Scientist: The target is the molybdopterin synthase sulfur carrier subunit from Cellulomonas: MTATMLLPAVLAGRAGGARTLHVTGATIAEVLEHVGAEHADLVEVIRGREGLSRYVNVYVNEVDVRGSGGLDTPVAAGDEIAVIPAVAGG

The starting antibody Fv is: VH: QVQLVQSGAEVKKPGASVKVSCKASGYTSAIDEINWVRQAPGQGLEWMGEILLYIGAAYYDEKFQGRVTMTRDTSISTAYMELSRLRSDDTAVYYCARLSRSPLNPDDYWGQGTTVTVSS VL: DIQMTQSPSFLSASVGDRVTITCRASQSVYDDLAWYQQKPEKAPKRLIYKASNLQSGVPSRFSGSGSGTEFTLTISSLQPEDFATYYCQQDYYVPYTFGQGTKLEIK

This is the structural model for those sequences.
């Protein structure tokens, strides 16, 4: 069983065109590592050397990972991971 | 209340360019991305691309083959779509829309549409 | 590109009827399917997102179902204000694509 990752259209171009990826991993860090095996360009936009990109927010089941475990946030089968564009000014 | 307000109708000759604006008003922090969709007279809807307002990155449908450019000015909460090398079959109503399916904010917002007529 | 085919293209029905419109995708779009209503000379309005989720403010007589390649929009009891053209749209794969539309006329 897998979790799902929802992408904005701009990032879908770095994932072969798909807006929804079926992903695996026990944490956000592991999910990004597994996604990066096929879509390295995508993962480089979601995170850099020092953690998650300031241009996106990442949510697991509607909870901002920055307010929980960050990259160590647990991910279970059936979870929804939303990569949501950051808004100007907030 | 969030509204998307577009610039007015345009009449252009073949070979020209048109730039349509789309201004967000009201609670503009709910507007994170803008999609552009067009509709030729009597025809269906055609997606053109999307721009993320904060970083300005855009993705275009390959159909427009380097003729479309999407930009924004965050200081006035406005997105722009420019279509160049206009042809008569670019005659359409052009809509800006926020069409997110984010579970945090799945609301959609549409501009009123901008009619672009391309004729010789 | 994922092709979206609606059926029927044109439908005439009476107030109170149950109306069903179908949408078929050329390949799986999972549940990434939206339904729109468009009245003449107006912008579209999204009714359903992610196959079955009703937008806020949309009457409960509208419902969506399906997954993969086959999807259905149902109006359980047609009202006079439901005269419009209806579009499905997949947003699984860029470019997003719309069905050709179903024009619904009320007898």
């Amino acid at each position: 069983m897998t979790a799902t990752m929802l992408l904005p259209a701009v990032l879908a171009g770095r994932a072969g065109g798909a807006r929804t990826l079926h992903v695996t991993g026990a944490t956000i860090a592991e999910v990004l590592e597994h996604v990066g095996a096929e879509h390295a360009d995508l993962v480089e936009v979601i995170r850099g050397r020092e953690g998650l990109s300031r241009y996106v927010n990442v949510y697991v089941n509607e909870v901002d990972v920055r307010g929980s475990g960050g990259l160590d946030t647990p991910v279970a089968a059936g979870d929804e991971i939303a990569v949501i564009p950051a808004v100007a000014g907030g | 209340q969030v509204q998307l307000v577009q610039s007015g109708a345009e009449v252009k000759k073949p070979g020209a360019s048109v730039k349509v604006s789309c201004k967000a008003s009201g609670y503009t922090s709910a507007i994170d991305e803008i999609n552009w969709v067009r509709q030729a007279p009597g025809q269906g809807l055609e997606w053109m691309g999307e721009i993320l307002l904060y970083i300005g990155a855009a993705y275009y449908d390959e159909k427009f083959q380097g003729r479309v450019t999407m930009t924004r000015d965050t200081s006035i909460s406005t997105a722009y779509m420019e279509l160049s090398r206009l042809r008569s079959d670019d005659t359409a109503v052009y809509y800006c829309a926020r069409l997110s399916r984010s579970p945090l904010n799945p609301d959609d917002y549409w501009g009123q549409g901008t009619t672009v007529t391309v004729s010789s | 590109d994922i092709q979206m085919t609606q059926s029927p293209s044109f439908l005439s029905a009476s107030v109170g009827d149950r109306v069903t419109i179908t949408c078929r995708a050329s390949q799986s779009v999972y549940d990434d399917l939206a339904w729109y209503q468009q009245k003449p000379e107006k912008a579209p309005k999204r009714l359903i997102y992610k196959a079955s989720n009703l937008q806020s403010g949309v009457p409960s007589r509208f419902s969506g179902s399906g997954s993969g390649t086959e999807f259905t929009l149902t109006i359980s009891s047609l009202q006079p204000e439901d005269f419009a053209t209806y579009y499905c749209q997949q947003d699984y794969y860029v470019p997003y694509t719309f069905g050709q539309g179903t024009k619904l006329e009320i007898k």

How does it sit?

Colleague: All structures and binding effects here are computed, not measured. Numbering runs sequentially along each chain; HC and LC mark the antibody's heavy and light chains.

In CDR-H2, HC E50 hydrogen-bonds to the backbone of target A9 and V10, HC L52 lies against target V10 and P85, and HC Y54 covers target Y55 and A86 through A88. CDR-L3 follows a target loop, with LC Y92 and V94 making backbone hydrogen bonds to target R19 and G17, respectively. This design is our first reference.

Scientist: Would the HC Y54L + LC Y93V mutant lose grip on the target?

Colleague: Yes, its predicted grip loosens greatly. In the reference, HC Y54 covers the target's tail, while LC Y93 lines target G16 through A18. The mutant has no reliable pose. Smaller side chains may cover these surfaces poorly, but neither mutation is isolated.

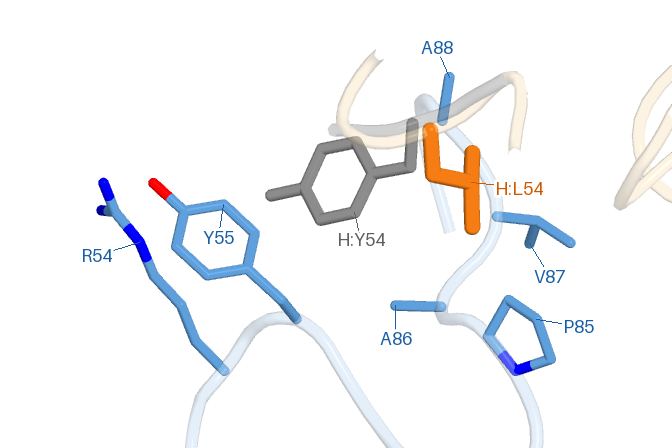
HC Y54L overlaid on the reference pose near target Y55 and V87, with the old side chain gray, the new orange and target residues blue. Here and below, any dashes link polar atoms that lie close in one sampled model; a bond that most other predictions lack is treated as absent in the text.

Scientist: Should HC D32N be avoided?

Colleague: No, it boosts predicted binding and becomes the reference. The aspartate only grazes target I84, P85 and V87, and the asparagine has no lasting contact. Elsewhere, HC R101 gains a hydrogen bond to the target L7 backbone, while LC Y93 stops packing against target G16. Removing a charge beside a nonpolar patch may be what helps.

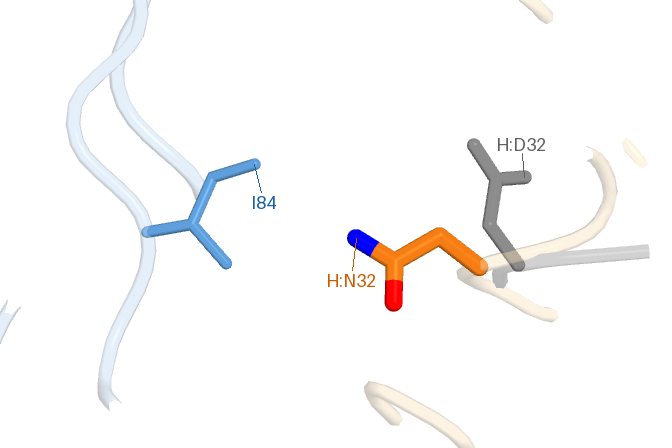
HC D32N near target I84, with the old binder overlaid on the new pose.

Scientist: Would you expect HC Y59W + HC L104W to destabilise the complex?

Colleague: Yes, severe destabilisation is predicted. HC Y59 normally rests on target A9 and V10, and HC L104 on target N61, E62 and E80. The mutant cannot be placed confidently; perhaps one or both tryptophans are too bulky.

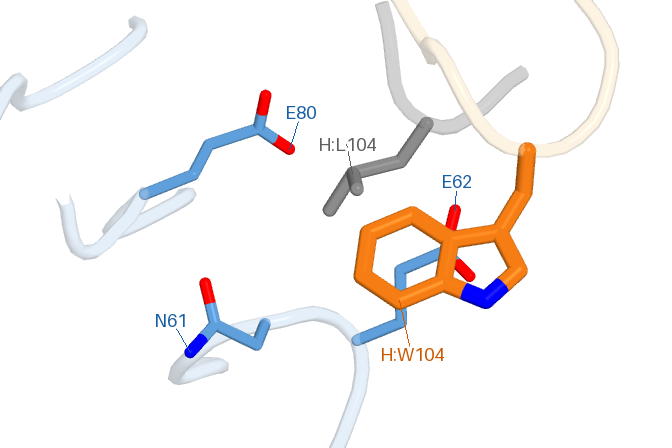
HC L104W overlaid on the reference pose near target N61, E62 and E80.

Scientist: Should I expect LC Y93R to boost binding?

Colleague: No, expect a steep decline. Arginine keeps the contact with target G17 and adds target A18, while LC V94 loses target A12. Those small changes hardly explain the drop, though a flat ring may suit this glycine-rich loop better.

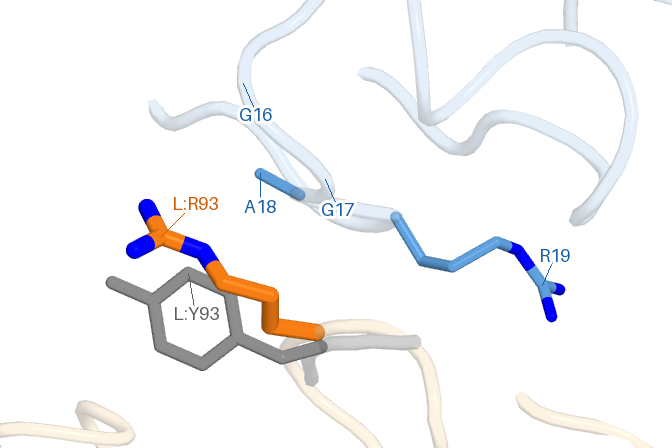
LC Y93R beside target G16 through R19.

Scientist: How does binding shift, if at all, with LC V94Y?

Colleague: It shifts far downward in the prediction. Valine nestles among target A9, A12, G17 and R19, bonding backbone to backbone with that glycine. With tyrosine, no dependable pose emerges, suggesting the space is too tight for a ring.

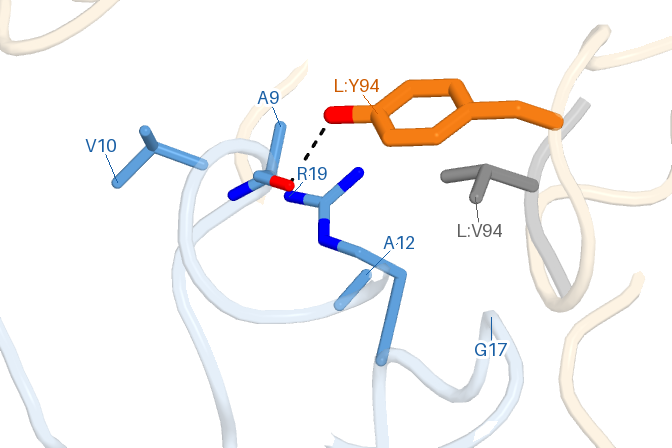
LC V94Y among target A9, A12, G17 and R19.

Scientist: What verdict would you give HC R101D?

Colleague: Very unfavourable; computed binding falls sharply. HC R101 sits near the like charge of target R19, so reversal looks attractive. But it also packs against that residue and hydrogen-bonds to the backbone of target L7 and R19. Aspartate may be too short to replace those contacts, though its pose is uncertain.

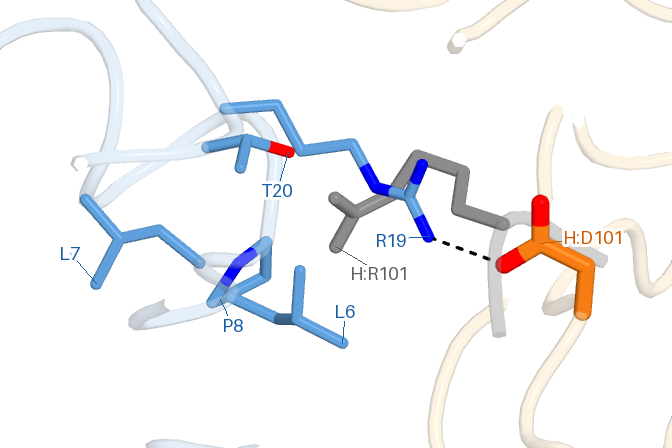
HC R101D near target L7, P8 and R19.

Scientist: Would HC I55L + HC A58T loosen the grip?

Colleague: No, the modelled grip tightens, and both mutations join the reference. The pose shifts, and HC residue 55 trades target P85 and V87 for target V45 and Y55. HC N32 now packs against target P85 and hydrogen-bonds to its backbone, and HC W47 meets target A9. Losses include a salt bridge between HC E50 and target R19.

HC residue 58 only brushes target V10 either way. Leucine's differently branched shape may suit the new pose, but the credit belongs to the pair.

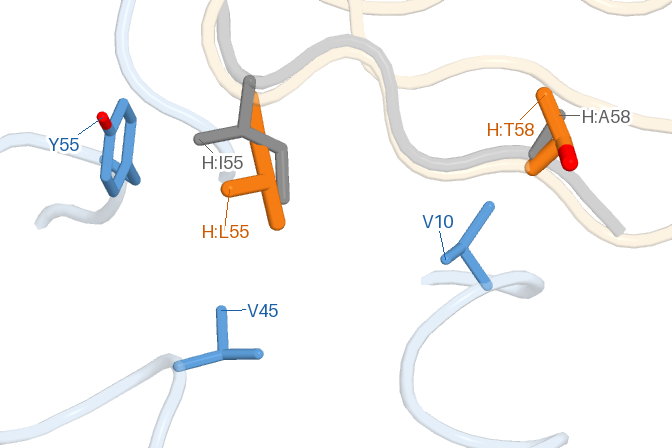
HC I55L + HC A58T near target V10, V45 and Y55, with the old binder overlaid on the new pose.

Scientist: Is HC N32I one to avoid?

Colleague: Yes, predicted binding plunges. Isoleucine cannot reproduce the amide's hydrogen bond to the target P85 backbone, and the mutant finds no convincing pose. This position seems to prefer a neutral, polar group.

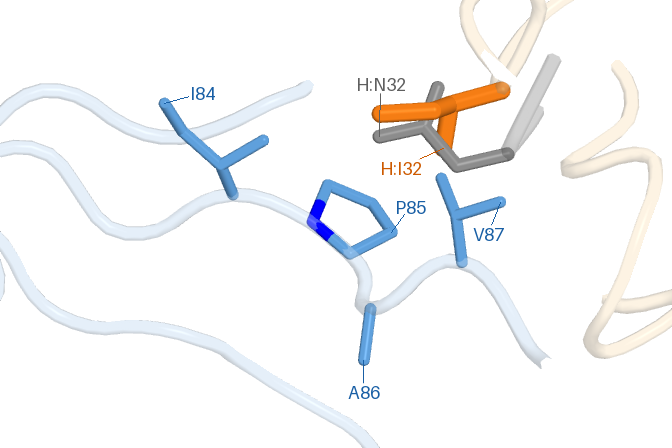
HC N32I beside target I84 through V87.

Scientist: Would you expect HC S29T + LC Y93N to destabilise the complex?

Colleague: Yes, it is predicted to be far less stable. HC S29 scarcely reaches target V87, whereas LC Y93 lies on target G17 and A18. Losing the ring is a plausible cause, but two mutations and an unresolved pose leave that open.

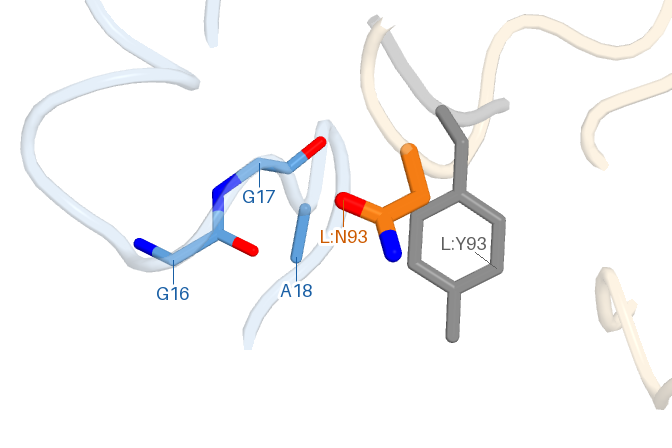
LC Y93N beside target G16, G17 and A18.

Scientist: Should I expect a boost from HC E33L + HC R101I?

Colleague: Yes, a boost is predicted, and this becomes the reference. HC L33 packs against target P85, which the glutamate only skims. HC residue 101 leaves target R19 for target P8 and I84, and HC L52 gains target L11. Together, the mutations probably match this nonpolar patch better while relieving repulsion between the arginines.

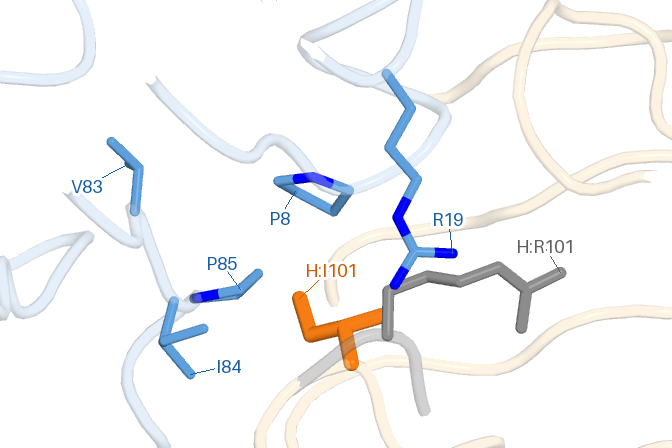
HC R101I near target P8, R19 and I84.

Scientist: Can you tell me how binding shifts with HC L52D?

Colleague: Computed binding shifts steeply downward. Aspartate still meets target V10 and P85 but loses target L11, and neighbouring HC Y54 and L55 lose target R54 and V45, respectively. Burying a charge among hydrophobic residues is probably costly.

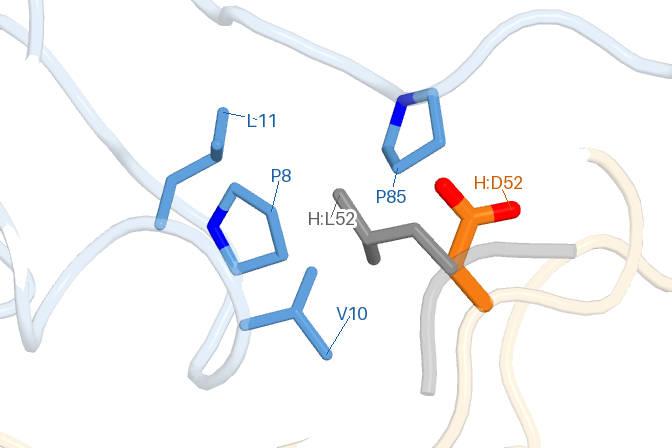
HC L52D among target P8, V10, L11 and P85.

Scientist: What is your verdict on HC L52F + HC Y54H?

Colleague: Unfavourable; modelled binding goes far down. HC F52 reaches target Y55 and V56 but gives up target L11. HC H54 keeps only target Y55, losing target R54 and A86 through A88. Uncovering the tail may be the cost, though the larger phenylalanine could also disturb the fit.

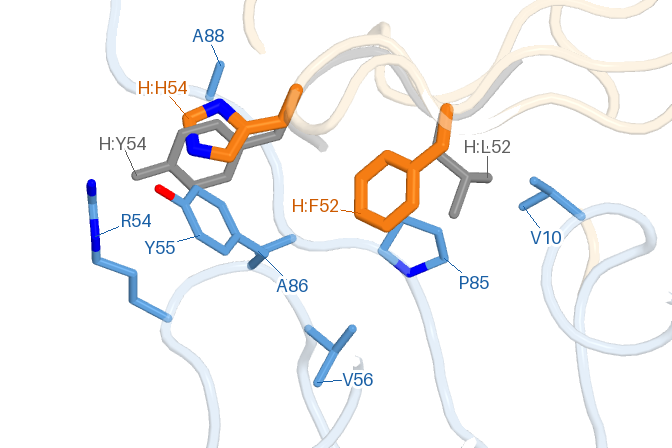
HC L52F + HC Y54H near target V10, Y55, P85 and A88.

Scientist: If HC Y59H + LC V94L were made, would it lose grip?

Colleague: Yes, a much looser grip is expected. In the reference, HC Y59 touches target V10 and G13, and LC V94 fits against target A9 and G17. The mutant lacks a trustworthy pose. Crowding at LC position 94 would agree with the tyrosine result, but the histidine may contribute.

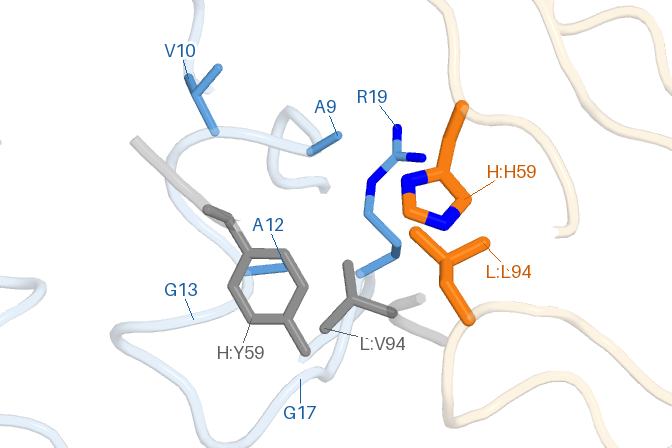
HC Y59H + LC V94L near target A9, V10, G13 and G17.

Scientist: Should HC I101V + HC L104F be avoided?

Colleague: Not necessarily; it is predicted to be about neutral, so the reference stays. HC V101 touches target R19 instead of target P8 and I84, while HC F104 keeps leucine's partners, target Y59 and E62. LC D32 gains a salt bridge to target R19. Gains and losses may roughly cancel.

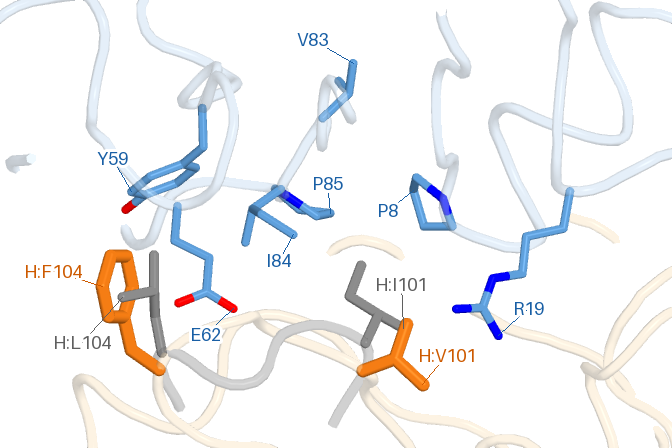
HC I101V + HC L104F near target P8, R19, Y59, E62 and I84.

Scientist: Would HC L55N + LC V29I destabilise the complex?

Colleague: Yes, greatly, according to the prediction. HC N55 loses leucine's hold on target V45 and Y55, and HC N32, L52 and Y54 each lose some packing. LC residue 29 has no persistent contact in either form, so the missing leucine is the likelier cause.

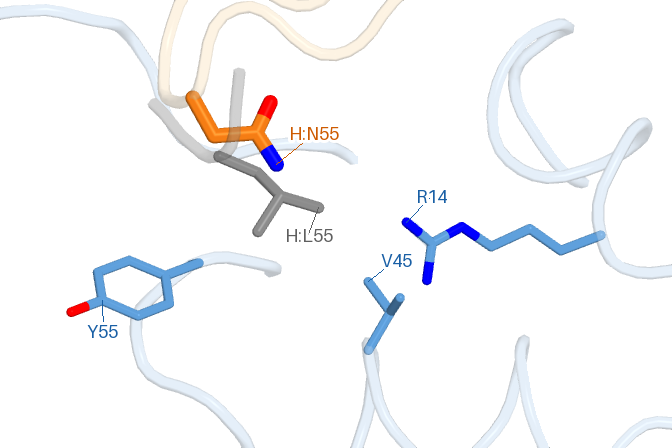
HC L55N near target R14, V45 and Y55.

Scientist: Should I expect HC I51L + HC L55W to boost binding?

Colleague: No, expect a decline. HC W55 keeps target V45 and Y55 and adds target L11 and R14, but HC L52 loses target L11, and HC S102 loses target I84. HC residue 51 loses its faint touch on target V10. Tryptophan may displace its neighbours, though its effect is not isolated.

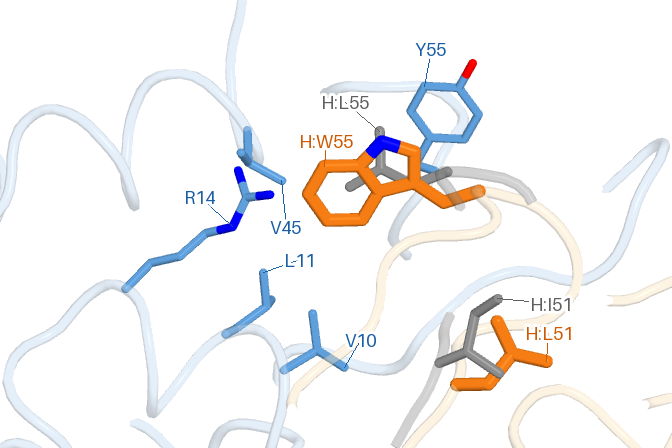
HC I51L + HC L55W near target V10, L11, R14, V45 and Y55.

Scientist: Which design comes out best overall?

Colleague: The one carrying HC D32N + HC E33L + HC I55L + HC A58T + HC R101I. It has a confidently modelled interface and is predicted to bind far better than the start: VH: QVQLVQSGAEVKKPGASVKVSCKASGYTSAINLINWVRQAPGQGLEWMGEILLYLGATYYDEKFQGRVTMTRDTSISTAYMELSRLRSDDTAVYYCARLSISPLNPDDYWGQGTTVTVSS VL: DIQMTQSPSFLSASVGDRVTITCRASQSVYDDLAWYQQKPEKAPKRLIYKASNLQSGVPSRFSGSGSGTEFTLTISSLQPEDFATYYCQQDYYVPYTFGQGTKLEIK

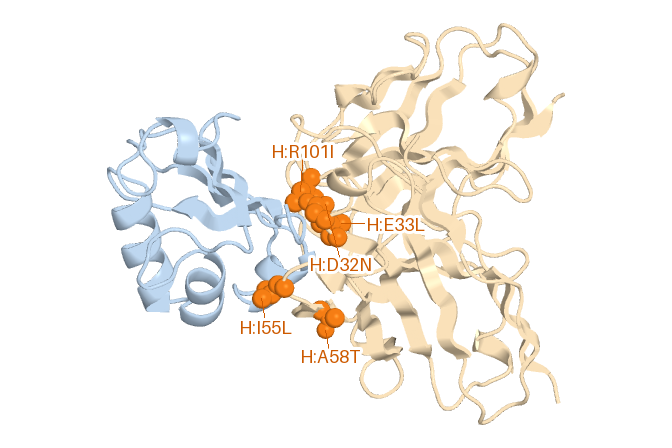
The final complex, with the target pale blue, the binder pale orange and side chains that differ from the start as orange spheres.

Scientist: So what does this target want from a binder?

Colleague: The predictions favour aliphatic side chains at HC 33, 52, 55 and 101, covering target P8, V10, L11, V45, Y55, I84 and P85. Polar groups fit where they meet target backbone, as HC N32 and E50 do. They also favour keeping tyrosine at HC 54 over the tail, at HC 59 beside target V10 and at LC 93 along the glycine-rich loop, although much of that evidence comes from paired mutations. LC 94 appears to need compact valine. In the final model, LC D91 and K50 add salt bridges to target R19 and E80, respectively.

The predictions argue against aspartate at HC 32, 52 or 101, isoleucine at HC 32, arginine at LC 93 and extra bulk at LC 94. They favour side chains that fit while preserving their neighbours' contacts over larger ones that simply touch more.